# Designing a nanobody against a Methanoplanus protein

A tryptophan on a helix, with a second tryptophan right beside it, is the landmark of this binding site. It belongs to the pathogenicity locus protein of Methanoplanus sp. FWC-SCC4, and the binder is a nanobody. Every structure and binding outcome here is predicted by computation, not measured.

Target sequence, possibly one domain of the protein: MELTDIPGVGRTIAADLREAGYSSVSDLKGEVPEDIFFKINYLHRGNVHRSFLYVLRSAVYYADNIESRCLDPELLQWWKWMDG

Starting nanobody: QVQLQESGGGLVQAGGSLTLSCAVSGLTFSDASMGWFRQAPGKEREFVAAINSSGSRTYYTDSVKGRFTISRDNAKNTVFLQMNSLKPEDTAVYYCAATHIDVEGGAYLEIAYSYWGQGTQVTVSS

Predicted structure:
């Protein structure tokens, strides 16, 4: 499965993930979204928008659950993962 | 350095039409989702329209459906807002916005957008 198969993940975000060492959906399985965000934000000198974190939260959920087919469609919506 | 520059605003009579343009530089435009927001005097900024990177999906606030059309020209790195049947309540500063996430149903949220233009004034007289 390609990274761009993940809802909310386009070509630019997929390239950022690959740069950080995450080249496939399976590479996101079991990851902590905040750790991924901090790594990518460090690589980009602190210029990564917070909405990317929300997309990462939904992307890790997708990766953790796609093989078991226990996906909640609402949790594929990145805006359901905002703070608060 | 990402820059978004709106143009095409002005004064128009009710029932008239305007086309807004937003020229984008400093990012891969064909990978970006684009949006238009507006802010009327004394009001909070509100979502108007958005378009995904390929142009295959568009999103509109209810008050502009059927009157406004968002489009993009990836060869020119430009997004457009065609505004027809303008009303005095459309009077606002219109802002272009961009993001690298696929906005989907979250297109109306300002937090989705990383980059913002300076705005262009649209004034609709009765």
């Amino acid at each position: 499965m390609e990274l761009t198969d993940i809802p909310g993940v386009g070509r630019t975000i997929a390239a950022d993930l690959r740069e950080a060492g995450y080249s496939s959906v399976s590479d996101l399985k079991g990851e902590v979204p905040e750790d991924i965000f901090f790594k990518i934000n460090y690589l980009h000198r602190g210029n990564v928008h917070r909405s990317f974190l929300y997309v990462l939260r939904s992307a890790v959920y997708y990766a953790d659950n796609i093989e078991s087919r226990c996906l909640d469609p609402e949790l594929l919506q990145w805006w359901k993962w905002m703070d608060g | 350095q990402v820059q978004l520059q709106e143009s095409g605003g002005g004064l128009v009579q009710a029932g008239g039409s305007l086309t807004l343009s937003c020229a984008v530089s400093g990012l891969t435009f064909s990978d970006a989702s684009m949006g238009w927001f507006r802010q009327a005097p004394g009001k909070e900024r509100e979502f108007v329209a958005a378009i995904n990177s390929s142009g295959s999906r568009t999103y509109y606030t209810d008050s502009v459906k059927g009157r406004f059309t968002i489009s993009r020209d990836n060869a020119k790195n430009t997004v457009f807002l065609q505004m027809n049947s303008l009303k005095p309540e459309d009077t606002a500063v219109y802002y272009c916005a961009a993001t690298h996430i696929d906005v989907e149903g979250g297109a109306y949220l300002e937090i989705a957008y990383s980059y913002w233009g300076q705005g262009t004034q649209v004034t609709v007289s009765s």

Numbering is sequential along each chain, with no antibody scheme. At the start, the nanobody's CDR1 loop meets target Arg11 and Thr12, while CDR3 covers target Gly8, His49, Trp78 and Trp79. Each step changes the current lead, the best nanobody so far.

1. Leu109 in CDR3 rests on target Trp79 and Met82, Ile111 meets target His49, Tyr54 and Trp78, and Gly106 grazes both tryptophans. How is binding affected by G106L/L109E/I111G? Prediction: very negatively. No reliable bound structure emerges. Losing two greasy side chains from a largely aromatic surface may be responsible, though the glycine change could also matter.

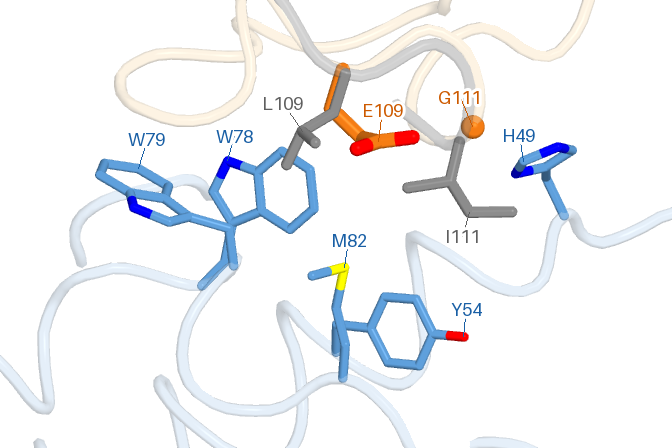
L109E and I111G, laid onto the earlier pose near target Trp78, Trp79 and Met82, with old side chains gray, new ones orange and target residues blue. Only one of the repeated predictions is pictured each time, with dashes for its possible hydrogen bonds; the discussion ignores those that don't recur across predictions.

2. Asp31 in CDR1 forms a salt bridge with target Arg11 and a hydrogen bond to target Thr12. How does D31Y/G106D bind compared with the current lead? Prediction: much more weakly. The nanobody cannot be placed with confidence. Tyrosine cannot form that salt bridge, but its effect is inseparable from the loss of Gly106.

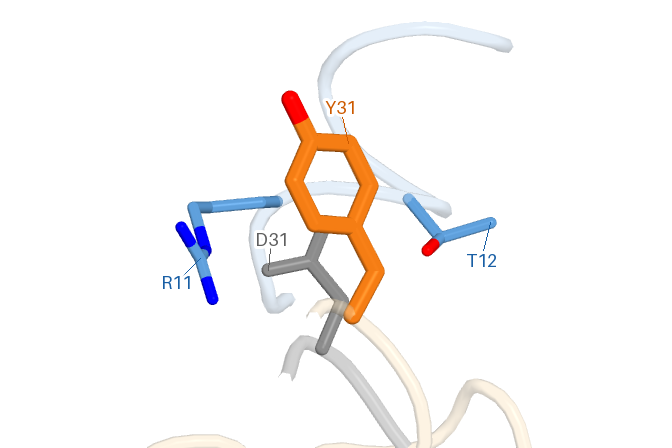
D31Y beside target Arg11 and Thr12.

3. His100 in CDR3 lies against target Thr12, a partner it shares with binder Asp31. Does D31W/H100D leave the target bound more firmly? Prediction: yes, more firmly, and this becomes the current lead. Trp31 covers target Arg11 and Thr12, Asp100 touches target Thr12 and Phe52, and binder Ile101 gains target Ser51. A broad ring against arginine may make up for the salt bridge, but neither change can be credited alone.

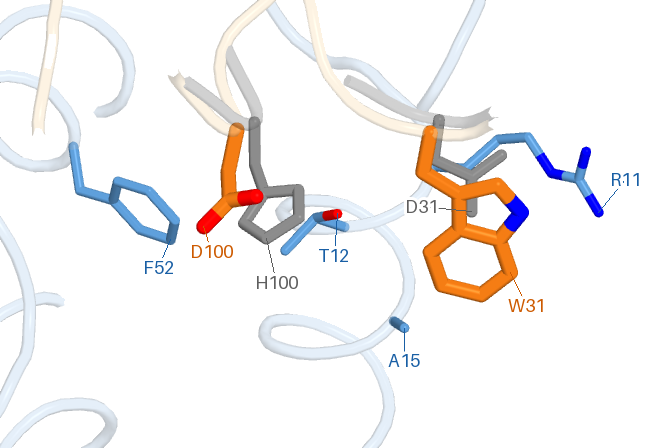
D31W and H100D with target Arg11, Thr12 and Phe52.

4. Does D100Y, replacing the new aspartate against target Thr12 and Phe52, compromise recognition? Prediction: yes, severely. No convincing complex forms. The position probably needs a short side chain, a negative charge or both.

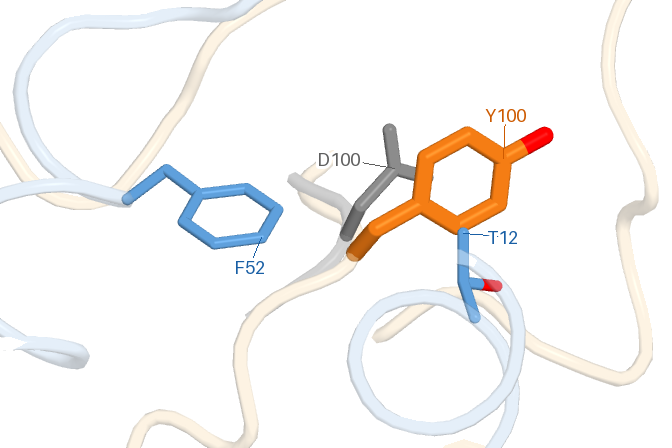
D100Y near target Thr12 and Phe52.

5. In CDR3, Ile101 nestles among target Ile13, Ser51, Phe52, Val55 and Trp78. Binder Glu104 touches target Pro7 and Trp79 and hydrogen-bonds to the target's Gly8 backbone, while binder Gly105 skims that same tryptophan. What does I101Q/E104D/G105A do to binding? Prediction: it weakens sharply. The binding mode becomes uncertain. Polar glutamine in a mostly hydrophobic hollow is a plausible cause, though it is not tested alone.

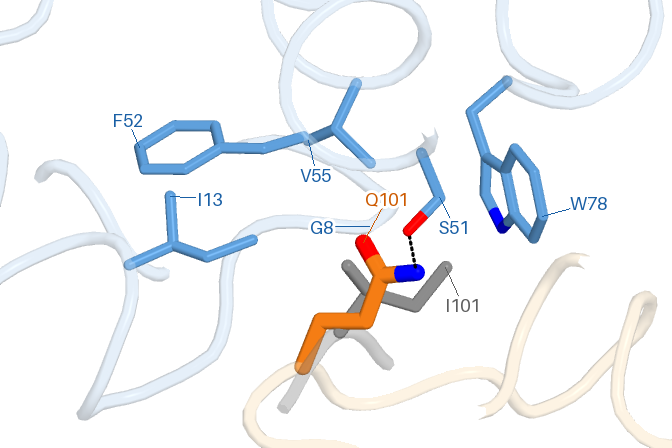
I101Q among target Ile13, Phe52, Val55 and Trp78.

6. Ser114, late in CDR3, sits against target His49. How does S114D compare with the current lead? Prediction: it binds much more weakly. Aspartate keeps the contact and even adds a hydrogen bond to the histidine, so the contacts do not explain the loss. Perhaps stripping water from the charge costs more than the bond returns.

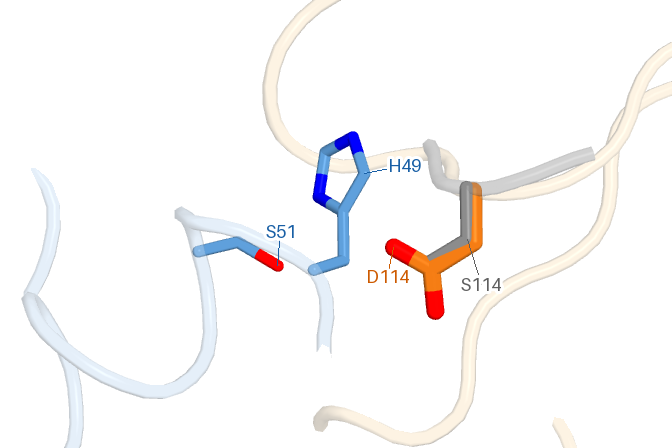
S114D beside target His49 and Ser51.

7. Does S114A, trimming that same serine beside target His49, give a firmer hold? Prediction: yes, a firmer one, and the change is carried forward. Alanine still touches the histidine, suggesting that a small nonpolar group suits this spot better than a hydroxyl.

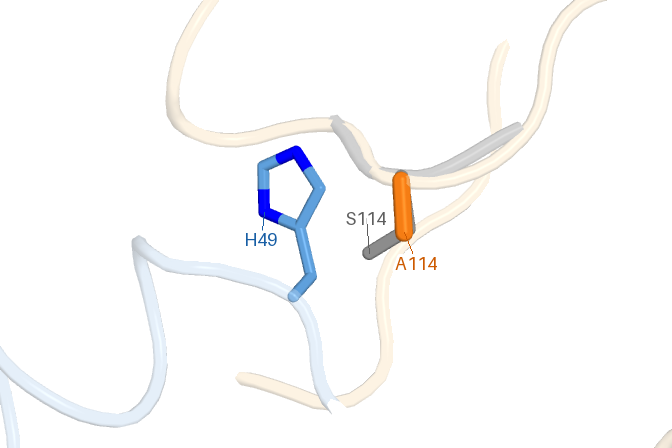
S114A against target His49.

8. Does A114Y, putting a ring where alanine meets target His49, impair recognition? Prediction: yes, greatly. Tyrosine keeps that contact, but binder Ile101 trades target Ile13 for Gly8, and binder Val103 and Glu104 lose their hydrogen bonds to target Trp78 and Gly8, respectively. The extra bulk seems to displace the loop.

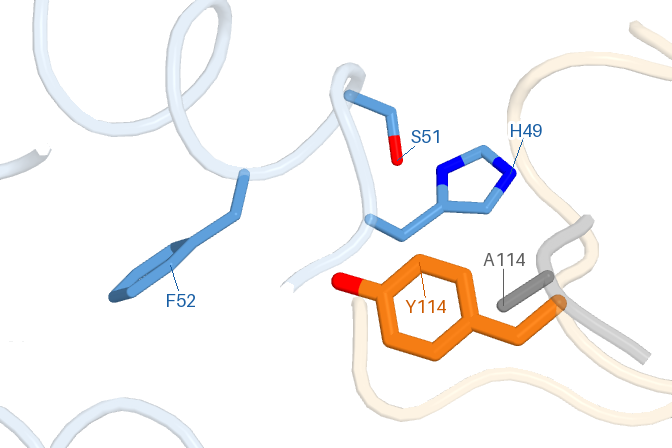
A114Y with target His49, Ser51 and Phe52.

9. Binder Trp31 spans target Arg11 and Thr12. How is binding affected by W31L? Prediction: very negatively. Leucine reaches only the arginine, and binder Ile111 loses target Trp78, although binder Asp102 gains a backbone hydrogen bond there. Leucine is probably too small to stand in for tryptophan's flat face.

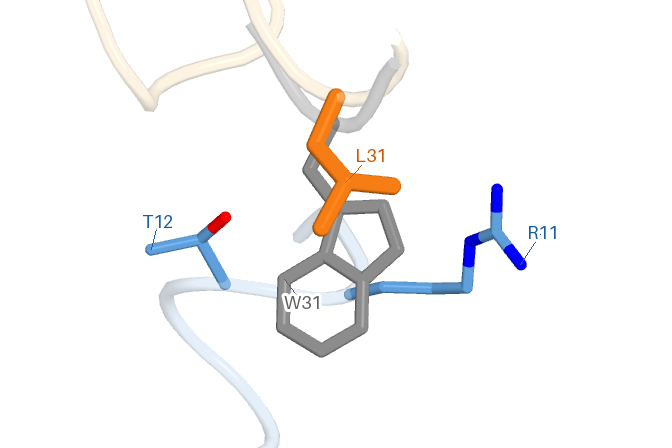
W31L next to target Arg11 and Thr12.

10. Asp102 in CDR3 pairs backbone to backbone with target Gly8, while binder Gly106 and Tyr113 only brush the target's tryptophans and His49, respectively. How does D102N/G106D/Y113F bind relative to the current lead? Prediction: far more weakly. No dependable pose is found. The other swaps are conservative, so suspicion falls on G106D, without proof.

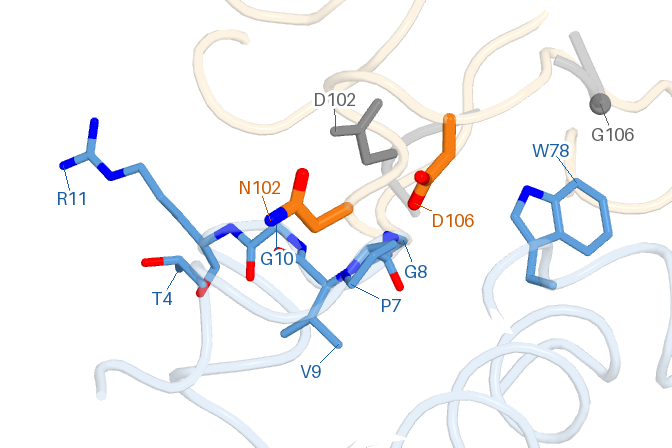
G106D and D102N, laid onto the earlier pose near target Pro7, Gly8 and Trp78.

11. Ser53 in CDR2 and Tyr108 in CDR3 make no lasting target contact, while binder Ile111 leans on target Trp78. Is the target held more firmly after S53W/Y108E/I111E? Prediction: yes, more firmly, making this the current lead. Glu111 meets target Met82, and the other two positions still lack steady contacts. The backbone hydrogen bond to target Trp78 passes from binder Val103 to Gly105, and binder Ile101 exchanges target Ile13 and Ser51 for Gly8. The loop may settle more comfortably, but which change helps is unresolved.

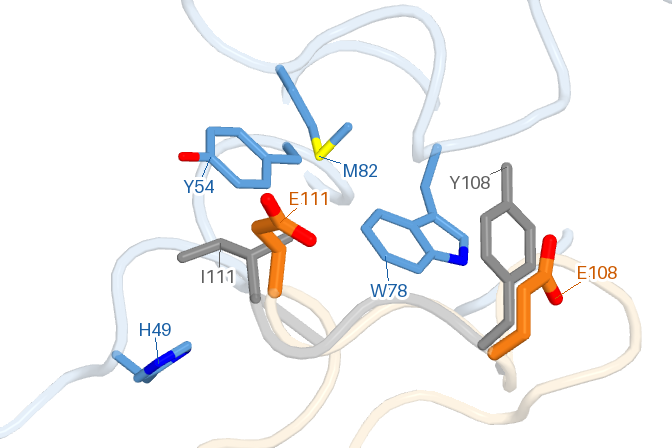
I111E and Y108E with target Tyr54, Trp78 and Met82.

12. Binder Gly106 hardly reaches target Trp78 and Trp79. Does G106N compromise recognition? Prediction: yes, badly. Asparagine rests on target Trp79 and binder Ile101 regains target Ser51, so lost contacts are not the explanation. The loop may need a backbone bend that glycine adopts most easily.

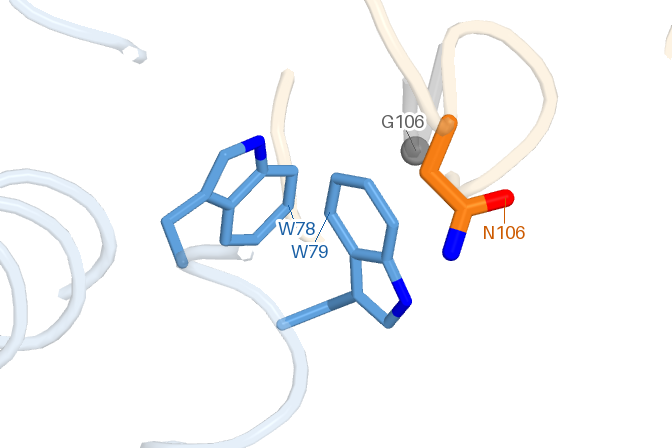
G106N beside target Trp78 and Trp79.

13. Binder Trp31 and Asp100 sit at the target's Arg11 and Thr12 patch, and binder Glu111 touches target Met82. How does W31D/D100Q/E111W affect binding? Prediction: it suffers greatly. Yet Asp31 restores the salt bridge, Gln100 adds target Phe52, and Trp111 spreads over target Tyr54, Trp78, Trp79 and Met82. These richer contacts do not account for the result, though giving up both changes from step 3 might.

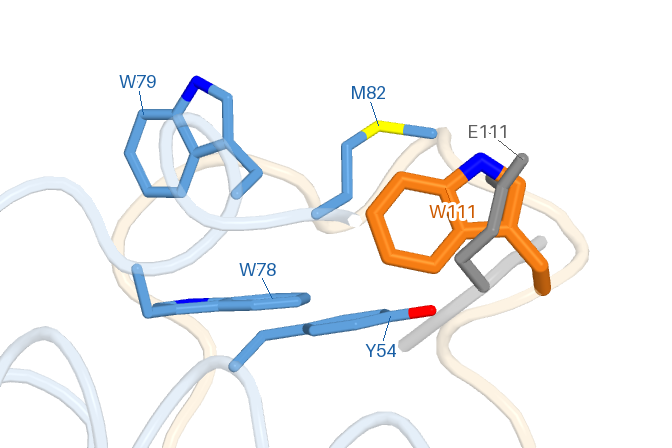
E111W among target Tyr54, Trp78, Trp79 and Met82.

14. Binder Gly105 hydrogen-bonds through its backbone to target Trp78, with Gly106 alongside and Leu109 covering both target tryptophans. How does G105I/G106I/L109H compare with the current lead? Prediction: it binds far more weakly. No trustworthy complex appears. Branched isoleucines may obstruct the glycine turn, and histidine offers a more polar surface than leucine.

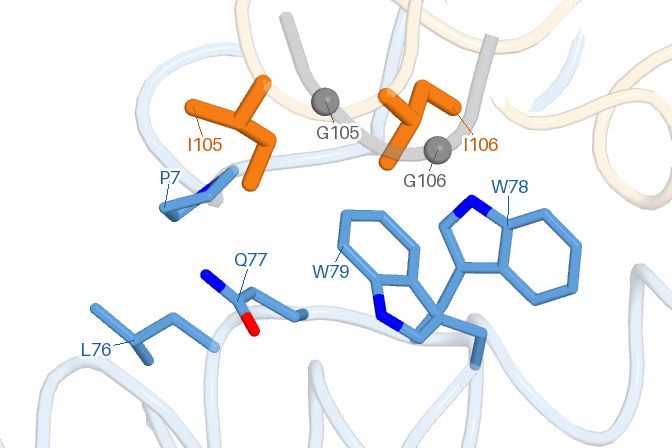
G105I and G106I near target Pro7, Trp78 and Trp79.

15. Binder Asp100 touches target Thr12, and binder Asp102 pairs with target Gly8. Does D100W/D102A tighten the hold? Prediction: no, it loosens considerably. Both contacts survive, leaving the cause unclear. A bulky ring at position 100 echoes step 4, and removing two negative charges near target Arg11 could also hurt.

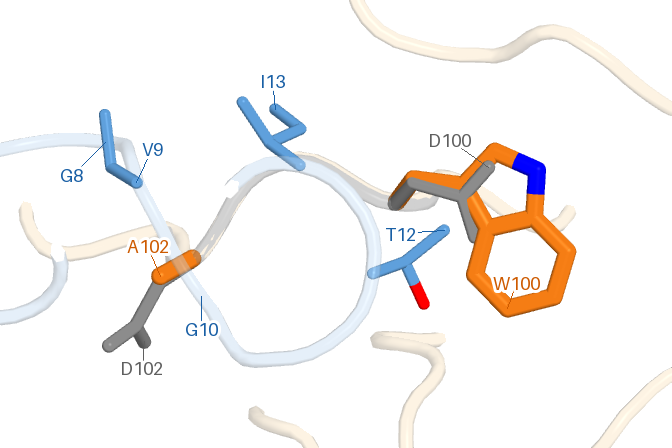
D102A and D100W with target Gly8, Gly10 and Thr12.

16. With binder Asp102 on target Gly8 and binder Leu109 on the tryptophan pair, does D102M/L109Q disrupt recognition? Prediction: yes, severely. The nanobody finds no clear position. Glutamine may cover the rings poorly, or the loop may miss its aspartate.

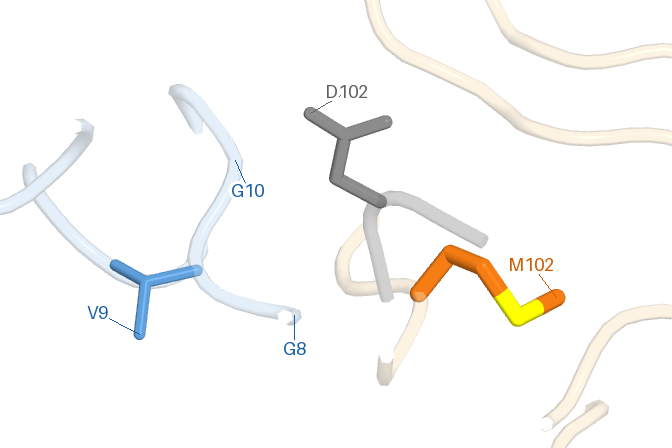
D102M, laid onto the earlier pose beside target Gly8, Val9 and Gly10.

17. Binder Trp31 lies over target Arg11 and Thr12, and binder Glu111 against target Met82. How is binding affected by W31Q/E111L? Prediction: very negatively. The bound arrangement is uncertain. A cost for removing tryptophan would fit step 9, although Leu111 may contribute.

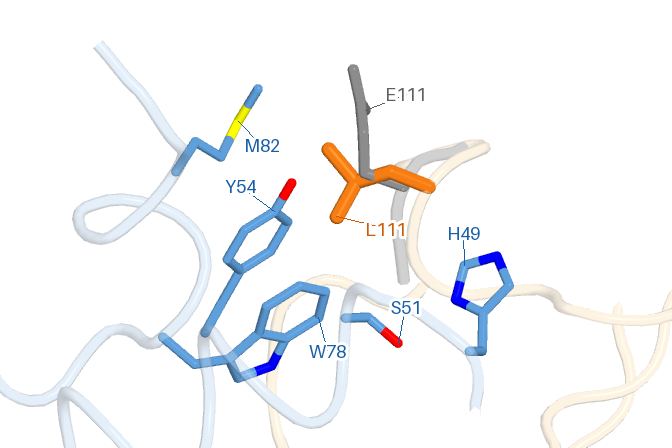
E111L near target Tyr54, Trp78 and Met82.

The best design overall comes from step 11. It carries D31W/S53W/H100D/Y108E/I111E/S114A and is predicted to bind far better than the start, with a confidently modelled interface.

Final nanobody: QVQLQESGGGLVQAGGSLTLSCAVSGLTFSWASMGWFRQAPGKEREFVAAINWSGSRTYYTDSVKGRFTISRDNAKNTVFLQMNSLKPEDTAVYYCAATDIDVEGGAELEEAYAYWGQGTQVTVSS

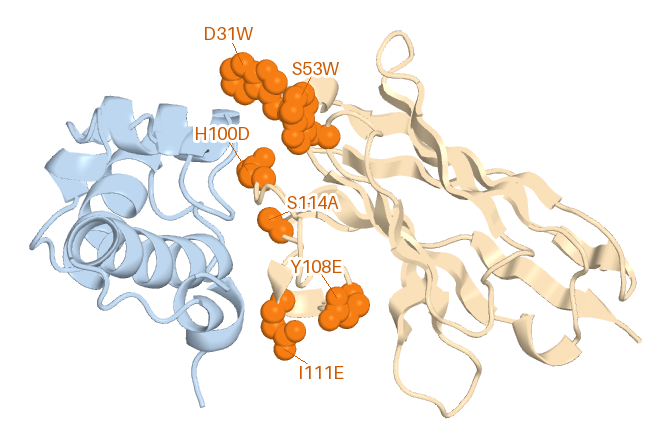
The final complex, with the target pale blue, the nanobody pale orange and side chains that differ from the start as orange spheres.

What does this target want? The predictions favor hydrophobic CDR3 side chains around its Trp78: binder Ile101, which also meets target Val55, Leu109 across both tryptophans, and Ala112. Backbone hydrogen bonds from binder Asp102, Gly105 and Tyr113 fasten the loop to target Gly8, Trp78 and His49, respectively.

Around that core, they favor a broad tryptophan at binder position 31 over target Arg11 and Thr12, a short acid at 100, glycine at 106 and a small nonpolar residue at 114. Binder Trp53, Glu108 and Glu111 are supported only as a set. The predictions argue against large rings at 100, an acid or a bulky ring at 114, and replacing Gly106, even when the new side chain adds a contact.